Q: The target is a HicA family toxin from a type II toxin-antitoxin system of Eubacteriales: MSTIEKRLQKFYKKPIPNDITFSDIEVLAEYFGCQIITGGNHSKKVVHKASGTVIPIPVHGKYVKEAYIKELKVLFDSVGRS

The starting binder is an antibody Fv: VH: EVQLVQSGAEVKKPGESLKISCKGSGYTATYGQIGWVRQMPGKGLEWMGLIHLGDGRTEYSPSFQGQVTISADKSITTAYLQWSSLKASDTAMYYCARIHELADDDANSWGQGTLVTVSS VL: DIVMTQTPLSSPVTLGQPASISCRSSQSLLLFGFIQALSWLQQRPGQPPRLLIYEASDRASGVPDRFSGSGAGTDFTLKISRVEAEDVGVYYCMQLLKRPDTFGGGTKVEIK

Predicted starting complex, target first:
């Protein structure tokens, strides 16, 4: 099992894990062709440059909240299907 | 939960143009995709194509390429399905849908359908 | 295009008895090595389709546990353990691996 496959399995696990870090998201965003832009304290953005889509992700503490994981899944599905 | 509300039923004659709409709720309509599905009377479901809300890119089933136009207005979270010249064979129920395989089940939604009747 | 073949075309069932619907794809629906890109839809008479099962085996919210999905690769099954009157309708499998998205031909479940 590849390293990226292992990260995908964690991210798409059901129920949604409560221990997804922003670092986990950075790796997956790169895999799906997205970029990370830091917008200031506690503010990061996942950007899909080709479409201009921006998902701001508040980062308070170690883990990303479930609501943002759900939004990222919609974005990744839109750009990641082959 | 995303909801999709479609425009009302249409009765048209062959050769007329038509544009039907599918209005989504919330900010999730600024990314993701809206697809269109045809169901001819008494028949199964046929995927027609979709539009990516982020960049406006469309994808069509080969069977529908050149037959319809899919578009969107992101400012009002609305997708459209359009014919320049209707045929009697276009009589069908048309559904819009958000279908996201990699997302959670609540990211998926179907509109109520728009019945299009084309008769001479 | 990925061809989806559903059997049977019609499934008349006595109330309380099981129903089983088969869906076969022309190629594997495996995505990322662990996701089966196969959904089941239910369309009750006069209603739009609704998501029933996604990723081959996961029930959508609000779907009773008498519905179960199974299978992998090219071979998938939807089962209804005890058919109820509200289960009457047409069931479709749909592959979501490759564009164009494609549906099975549908299976009509009806009470005899």
């Amino acid at each position: 099992m590849s390293t990226i496959e292992k990260r995908l399995q964690k991210f798409y696990k059901k129920p949604i894990p409560n221990d997804i870090t922003f670092s986990d998201i950075e790796v997956l965003a790169e895999y799906f062709g997205c970029q990370i832009i830091t917008g200031g304290n506690h503010s990061k953005k996942v950007v899909h440059k080709a479409s201009g889509t921006v998902i701001p992700i508040p980062v308070h503490g170690k883990y990303v909240k479930e609501a943002y994981i759900k939004e990222l899944k919609v974005l990744f599905d839109s750009v990641g299907r082959s | 939960e995303v909801q999709l509300v479609q425009s009302g039923a249409e009765v048209k004659k062959p050769g007329e143009s038509l544009k039907i709409s599918c209005k989504g709720s919330g900010y999730t309509a600024t990314y993701g995709q809206i697809g269109w599905v045809r169901q001819m009377p008494g028949k199964g479901l046929e995927w027609m194509g979709l539009i990516h809300l982020g960049d406006g890119r469309t994808e069509y089933s080969p069977s529908f390429q050149g037959q319809v136009t899919i578009s969107a207005d992101k400012s009002i979270t609305t997708a459209y399905l359009q014919w320049s010249s209707l045929k009697a064979s276009d009589t069908a129920m048309y559904y819009c849908a958000r279908i996201h395989e990699l997302a959670d089940d609540d990211a998926n939604s179907w509109g109520q359908g728009t019945l299009v009747t084309v008769s001479s | 295009d990925i061809v989806m073949t559903q059997t049977p075309l019609s499934s008349p069932v006595t109330l309380g008895q099981p129903a089983s619907i088969s869906c076969r794809s022309s190629q594997s629906l495996l995505l990322f090595g662990f996701i089966q890109a196969l959904s089941w839809l239910q369309q009750r008479p006069g209603q739009p389709p609704r998501l029933l099962i996604y990723e081959a085996s996961d029930r959508a919210s609000g779907v009773p546990d008498r519905f179960s999905g199974s299978g992998a690769g090219t071979d998938f099954t939807l089962k209804i353990s005890r058919v109820e009157a509200e289960d009457v309708g047409v069931y479709y499998c749909m592959q979501l691996l490759k564009r164009p998205d494609t549906f099975g031909g549908g299976t009509k479940v009806e009470i005899k």

How does it sit on the toxin?

A: Every structure and outcome here is computed, and none has been checked by experiment. Numbering is sequential along each chain; binder residues carry VH or VL, and the rest are the target's.

The Fv covers a mostly helical surface. CDR-H3 lies along K70, K73, V74 and D77, with VH L102 reaching Y12. VH Y31 rests on T53, I55 and V74, while VL F32 and VL F34 meet the patch around L8. Acidic VL residues pair with K14 and R81.

Q: Would ordering VH Y31->L/VL K98->Q give me a better binder?

A: No, it is predicted to be about equivalent, so the start stays. Leucine keeps V74 but gives up T53, I55 and the hydrogen bond to E71. A new bond from VH Y27 to the A67 backbone may compensate. VL 98 has no stable contact either way.

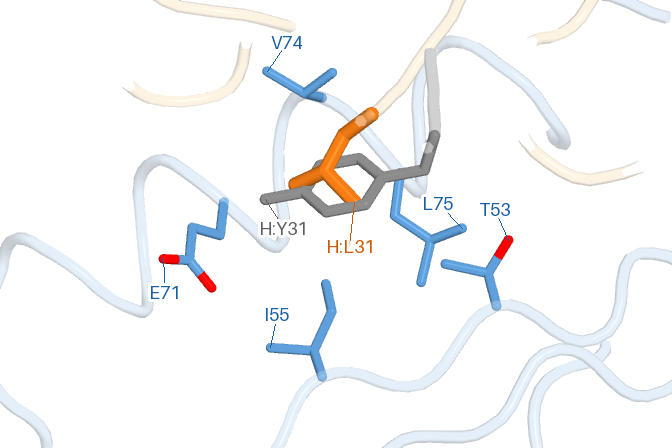
VH Y31->L, with the old side chain gray, the new one orange, and target T53, I55, E71, V74 and L75 blue. Each close-up shows one of several predicted models, with close polar atoms joined by dashes; the discussion ignores those that don't recur across predictions.

Q: Tell me if VL F34->Y/VL R99->Y compromises binding.

A: Yes, predicted binding suffers badly. VL F34 normally lies against L8, Q9 and Y12, and VL R99 near R81. The mutant cannot be placed reliably, leaving the cause open.

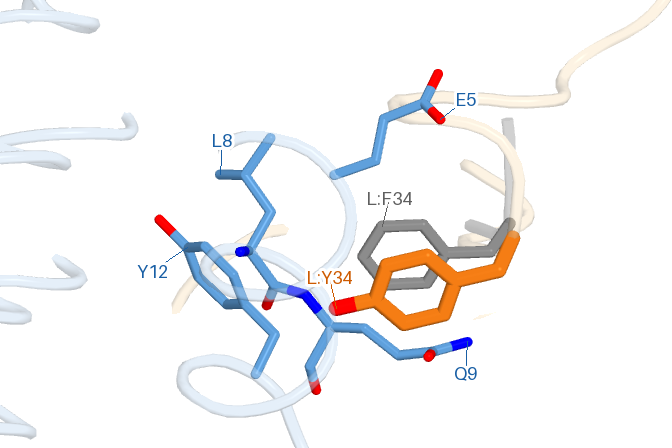
VL F34->Y beside target E5, L8, Q9 and Y12.

Q: Is VH I99->N/VL D58->Y bad news for binding?

A: No, the prediction is good news, and this becomes the best design so far. VL Y58 loses the salt bridge to K14 but still lies against it, and an aromatic ring may suit lysine's long carbon chain. VH 99 still grazes D77, and VH L102 gains target F32. Either edit could be responsible.

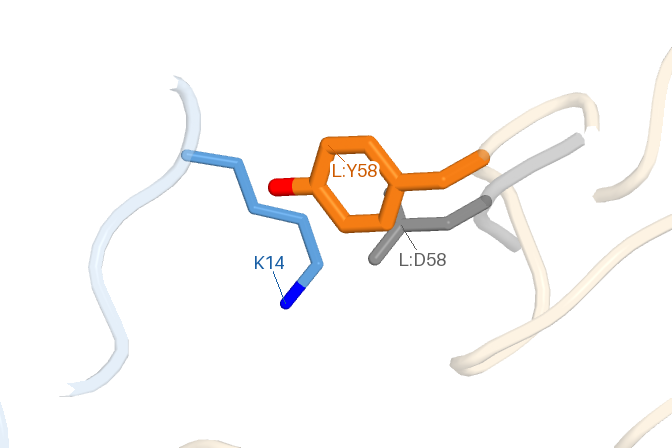
VL D58->Y beside target K14.

Q: Does VH L102->P/VL L31->M improve complementarity?

A: No, modelled binding worsens. Proline keeps only D77, losing Y12, F32, R81 and the backbone hydrogen bond, plausibly because it has no amide hydrogen. VL M31 adds only glancing contact. The pose shifts, and VH Y31 leaves T53, V74 and L75.

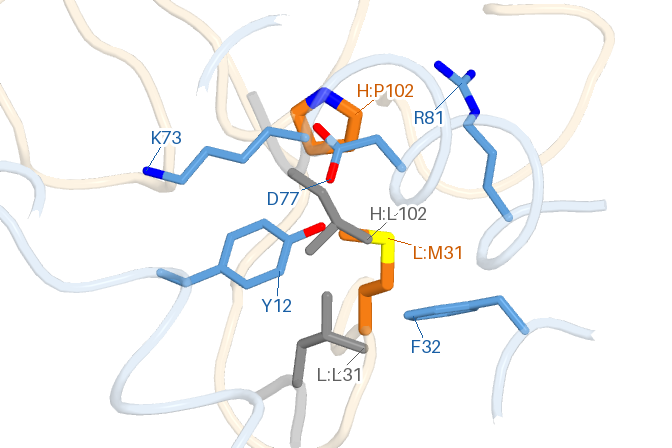
VH L102->P/VL L31->M with target Y12, F32, D77 and R81.

Q: VH H52->N/VH L102->E: keep or toss?

A: Toss; predicted binding is far worse, with no dependable pose. The edits replace a histidine bonded to the S78 backbone and a leucine against Y12 and F32. A charge beside those rings is probably costly.

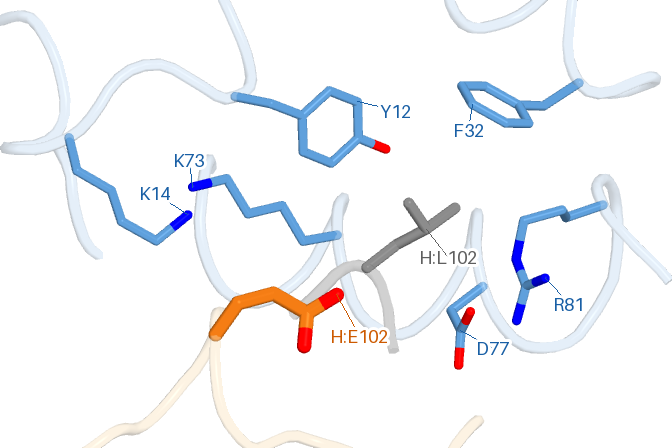
VH L102->E, laid onto the earlier pose, with target Y12, F32, D77 and R81.

Q: Does VH D106->E/VL L31->I make the binder weaker?

A: Yes, it is predicted to be weaker. Glutamate keeps the K70 salt bridge and adds packing, and VL 31 still has no lasting contact, so the contacts don't explain it.

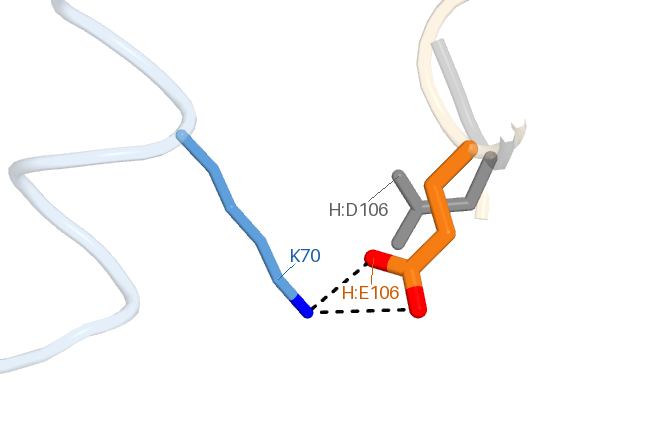
VH D106->E beside target K70.

Q: Would VH N99->K/VH H100->M give me a better binder than I have now?

A: No, a far worse one is expected. VH H100 touches V74 and hydrogen-bonds to D77, whereas methionine only brushes D77, as VH 99 does before and after. VH Y31, VH L102 and VH A103 also lose hydrophobic contacts, suggesting a wider loosening.

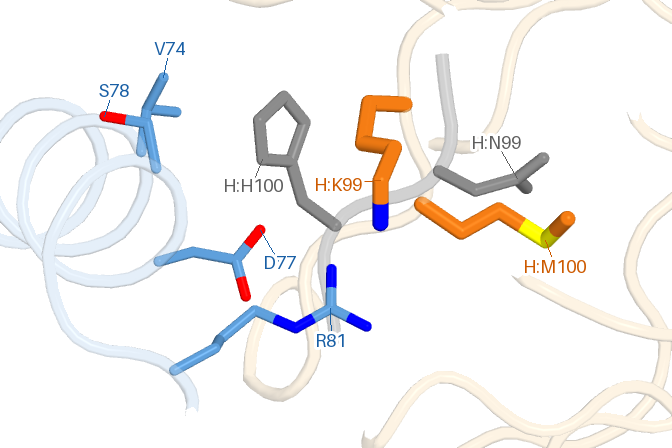
VH N99->K/VH H100->M with target V74, D77, S78 and R81.

Q: Tell me whether VH E59->T/VL F32->P compromises binding.

A: Yes, severely in the prediction, and no trustworthy pose emerges. VH E59 only skims S82, but VL F32 nestles against target L8, Y31 and F32, so losing that ring is the likelier cause.

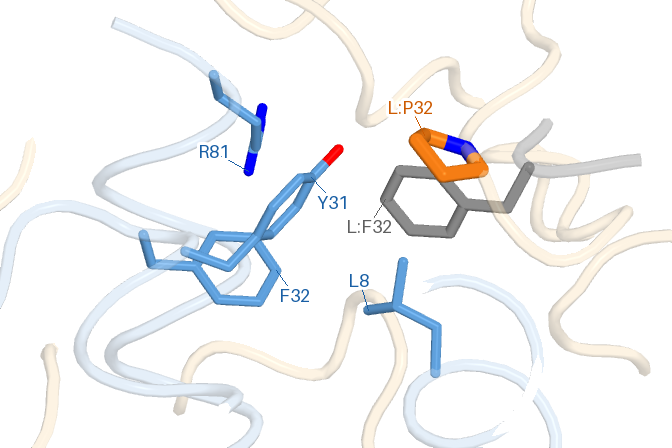
VL F32->P with target L8, Y31, F32 and R81.

Q: Is VH E101->V bad news?

A: No, predicted binding improves, making this the best design so far. Valine keeps the backbone bond to D77 and adds packing against R81, while VH Q33 gains a hydrogen bond to D77. Removing a negative charge near that aspartate probably helps.

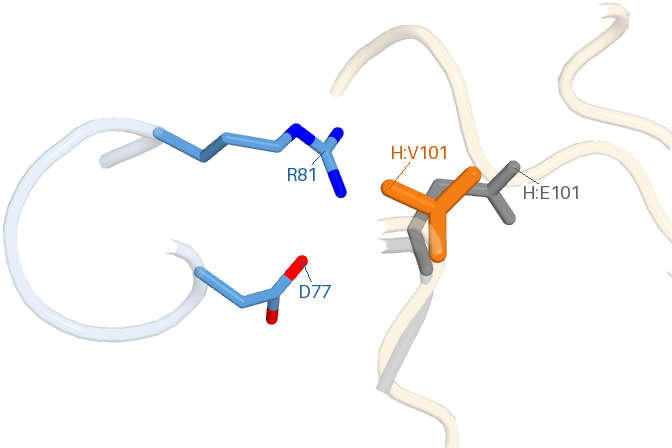
VH E101->V beside target D77 and R81.

Q: Does VH L102->M/VL L31->Q improve the fit?

A: No, computed binding worsens. Methionine holds Y12, F32 and D77 and trades R81 for F76, while VL 31 still grazes R81. VH H100 gains a bond to D77, but VH Q33 loses its own and VH H52 releases S78, which may outweigh the gain.

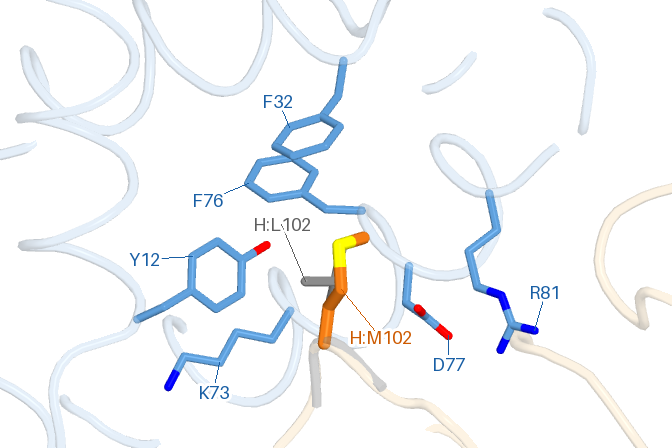
VH L102->M with target Y12, F32, F76, D77 and R81.

Q: VH G54->A/VL Y58->D: keep or toss?

A: Toss; predicted binding worsens even though the K14 salt bridge returns. VH 54 hardly meets S51 and T53 in either form. Together with the earlier gain, this suggests tyrosine suits VL 58 better, though neither mutant isolates it.

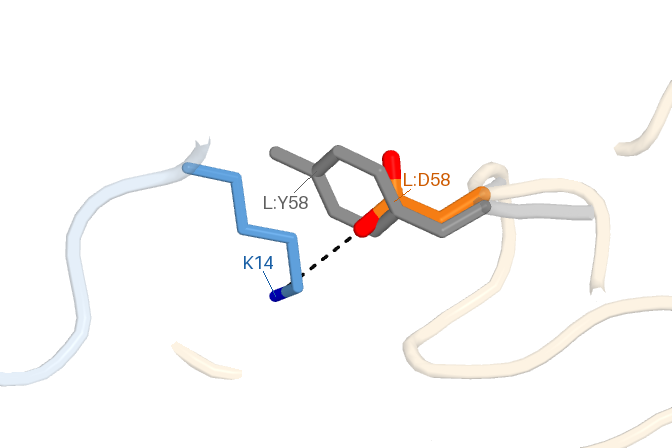
VL Y58->D beside target K14.

Q: Does VH R57->K weaken binding?

A: No, modelled binding is about the same, and the arginine stays. Lysine loses the hydrogen bonds to S82 and the S78 backbone, so they seem to contribute little.

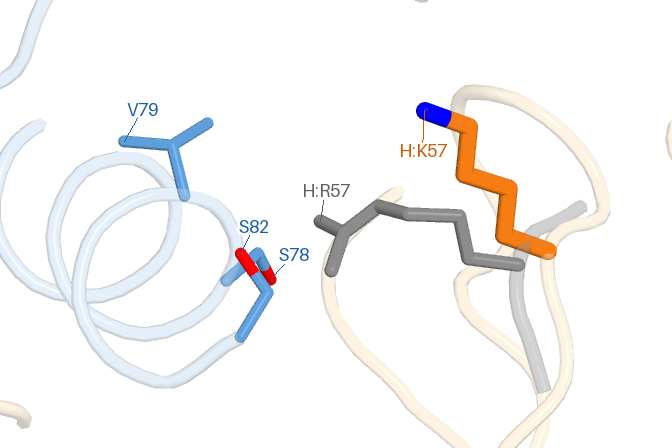
VH R57->K with target S78, V79 and S82.

Q: Would ordering VH H100->D/VL L31->R get me a better binder?

A: No, a worse one is predicted. Aspartate keeps histidine's contact with D77 but puts acid beside acid. VL R31 bonds to the G80 backbone but sits close to positive R81. Either repulsion could explain the drop.

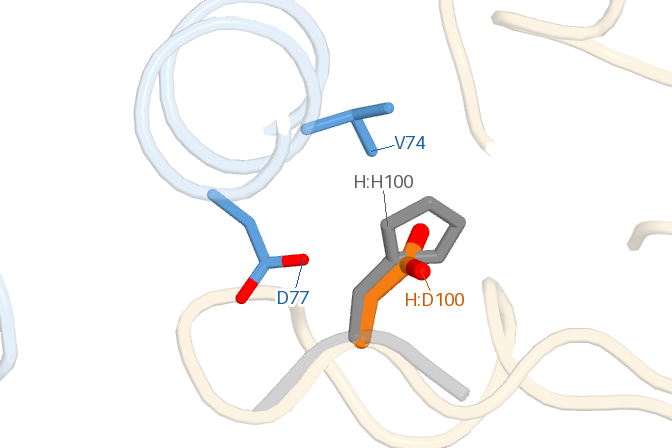
VH H100->D beside target V74 and D77.

Q: Tell me if VH H100->Y/VL R99->G compromises binding.

A: It doesn't; predicted binding strengthens, and this is now the best design so far. Tyrosine's larger ring covers V74 as well as D77, and glycine removes a positive charge beside R81. That arginine gains VH L50 while losing VH V101 and VL L96. Both better packing and less repulsion are plausible reasons.

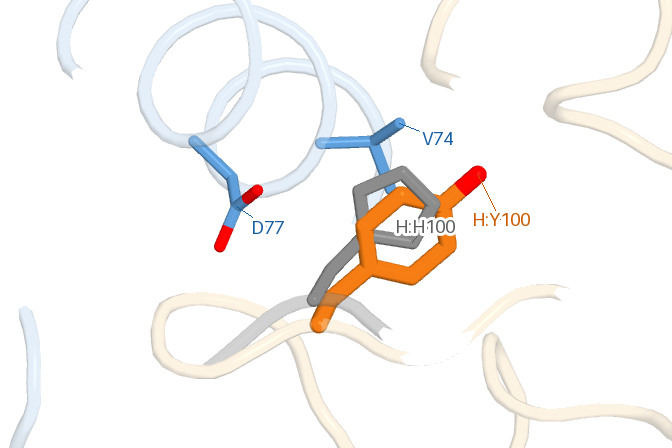
VH H100->Y beside target V74 and D77.

Q: Is VH L102->Y bad news for the binder?

A: Yes, predicted binding falls. Tyrosine keeps leucine's contacts and adds packing and a hydrogen bond at F76. However, VH Y31, VH Q33 and VH R57 lose hydrogen bonds, so the bulkier ring may fit at the expense of other loops.

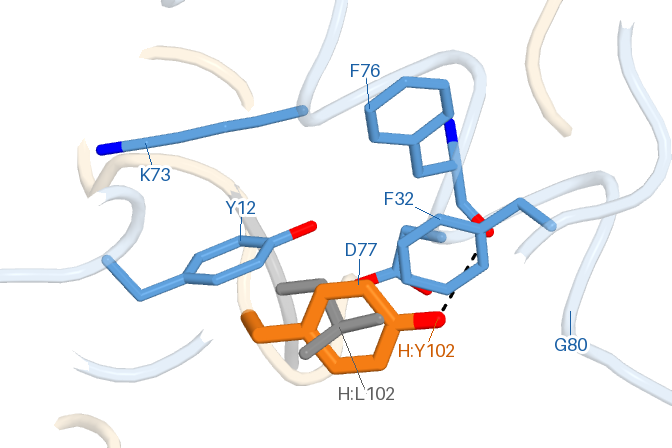
VH L102->Y with target Y12, F32, F76 and D77.

Q: Does VH Y31->I/VH D104->E improve complementarity?

A: No, computed binding is essentially unchanged, and neither edit is kept. Isoleucine covers the same T53, I55, V74 and L75 patch without bonding to E71, suggesting that packing matters more there. Glutamate retains I16 and the K73 salt bridge and also reaches K70.

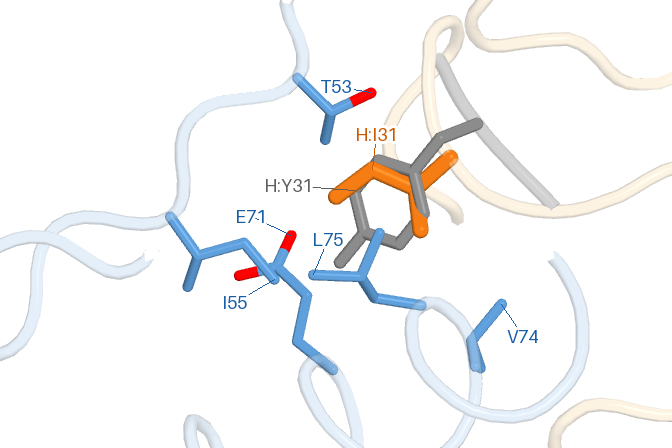
VH Y31->I with target T53, I55, E71, V74 and L75.

Q: VH L50->F/VH D106->S: keep or toss?

A: Toss; predicted binding drops sharply. Serine loses the K70 salt bridge, and phenylalanine loses leucine's contact with R81, which also stops packing against VH H52 and VH E59. Either site could account for it.

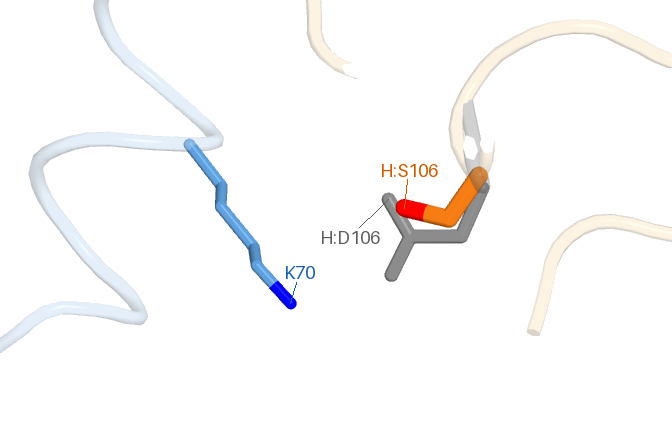
VH D106->S beside target K70.

Q: Does VH D104->E alone make the binder weaker?

A: No, predicted binding is about level, and aspartate stays. Both acids touch I16 and pair with K73, and glutamate's added contact with K70 brings no evident benefit.

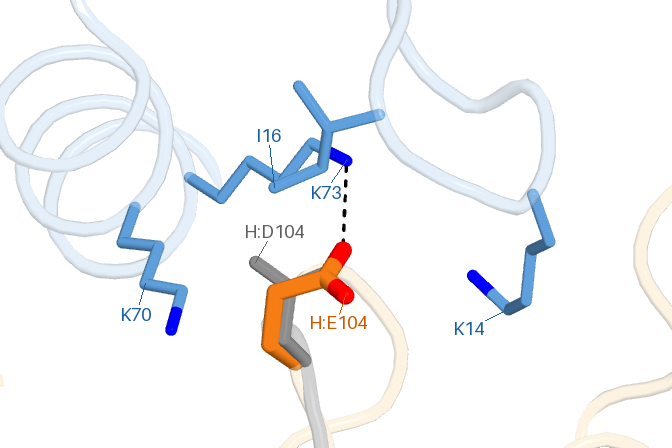
VH D104->E with target K14, I16, K70 and K73.

Q: Which design is best overall?

A: The one carrying VH I99->N/VH H100->Y/VH E101->V/VL D58->Y/VL R99->G. It is predicted to bind far better than the start, with a confidently modelled interface.

Its sequence is: VH: EVQLVQSGAEVKKPGESLKISCKGSGYTATYGQIGWVRQMPGKGLEWMGLIHLGDGRTEYSPSFQGQVTISADKSITTAYLQWSSLKASDTAMYYCARNYVLADDDANSWGQGTLVTVSS VL: DIVMTQTPLSSPVTLGQPASISCRSSQSLLLFGFIQALSWLQQRPGQPPRLLIYEASYRASGVPDRFSGSGAGTDFTLKISRVEAEDVGVYYCMQLLKGPDTFGGGTKVEIK

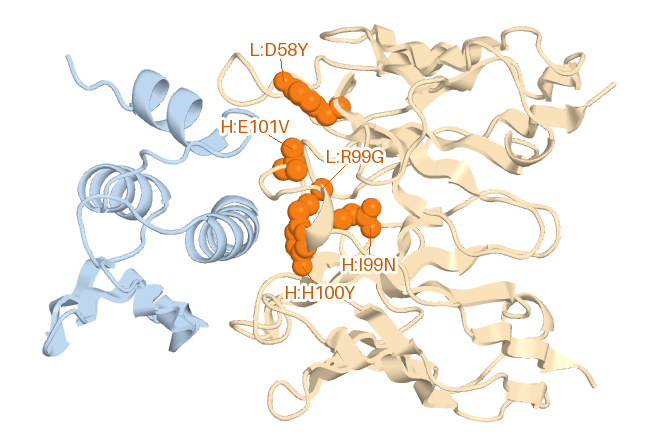
The final complex, with the target pale blue, the binder pale orange and side chains that differ from the start as orange spheres.

Q: What does this target want from a binder?

A: The predictions favor a CDR-H3 that meets V74 and D77 with uncharged side chains: tyrosine at VH 100, then valine and leucine, whose backbones bond to D77. Leucine at VH 102, against Y12 and F32, outranks tyrosine, and mutants carrying proline, glutamate or methionine there also fare worse.

Around that core, they favor keeping VL F32 and VL F34 on the L8 patch, tyrosine at VL 58 against K14, and VH L50 and VH D106 facing R81 and K70, though this evidence comes from paired edits. There is some latitude in the hydrophobic residue at VH 31, the acid at VH 104 and the base at VH 57.

They argue against proline in the contact loops and like charges beside D77 or R81. An added hydrogen bond or salt bridge does not ensure better predicted binding, so judge each by what happens to the rest of the interface.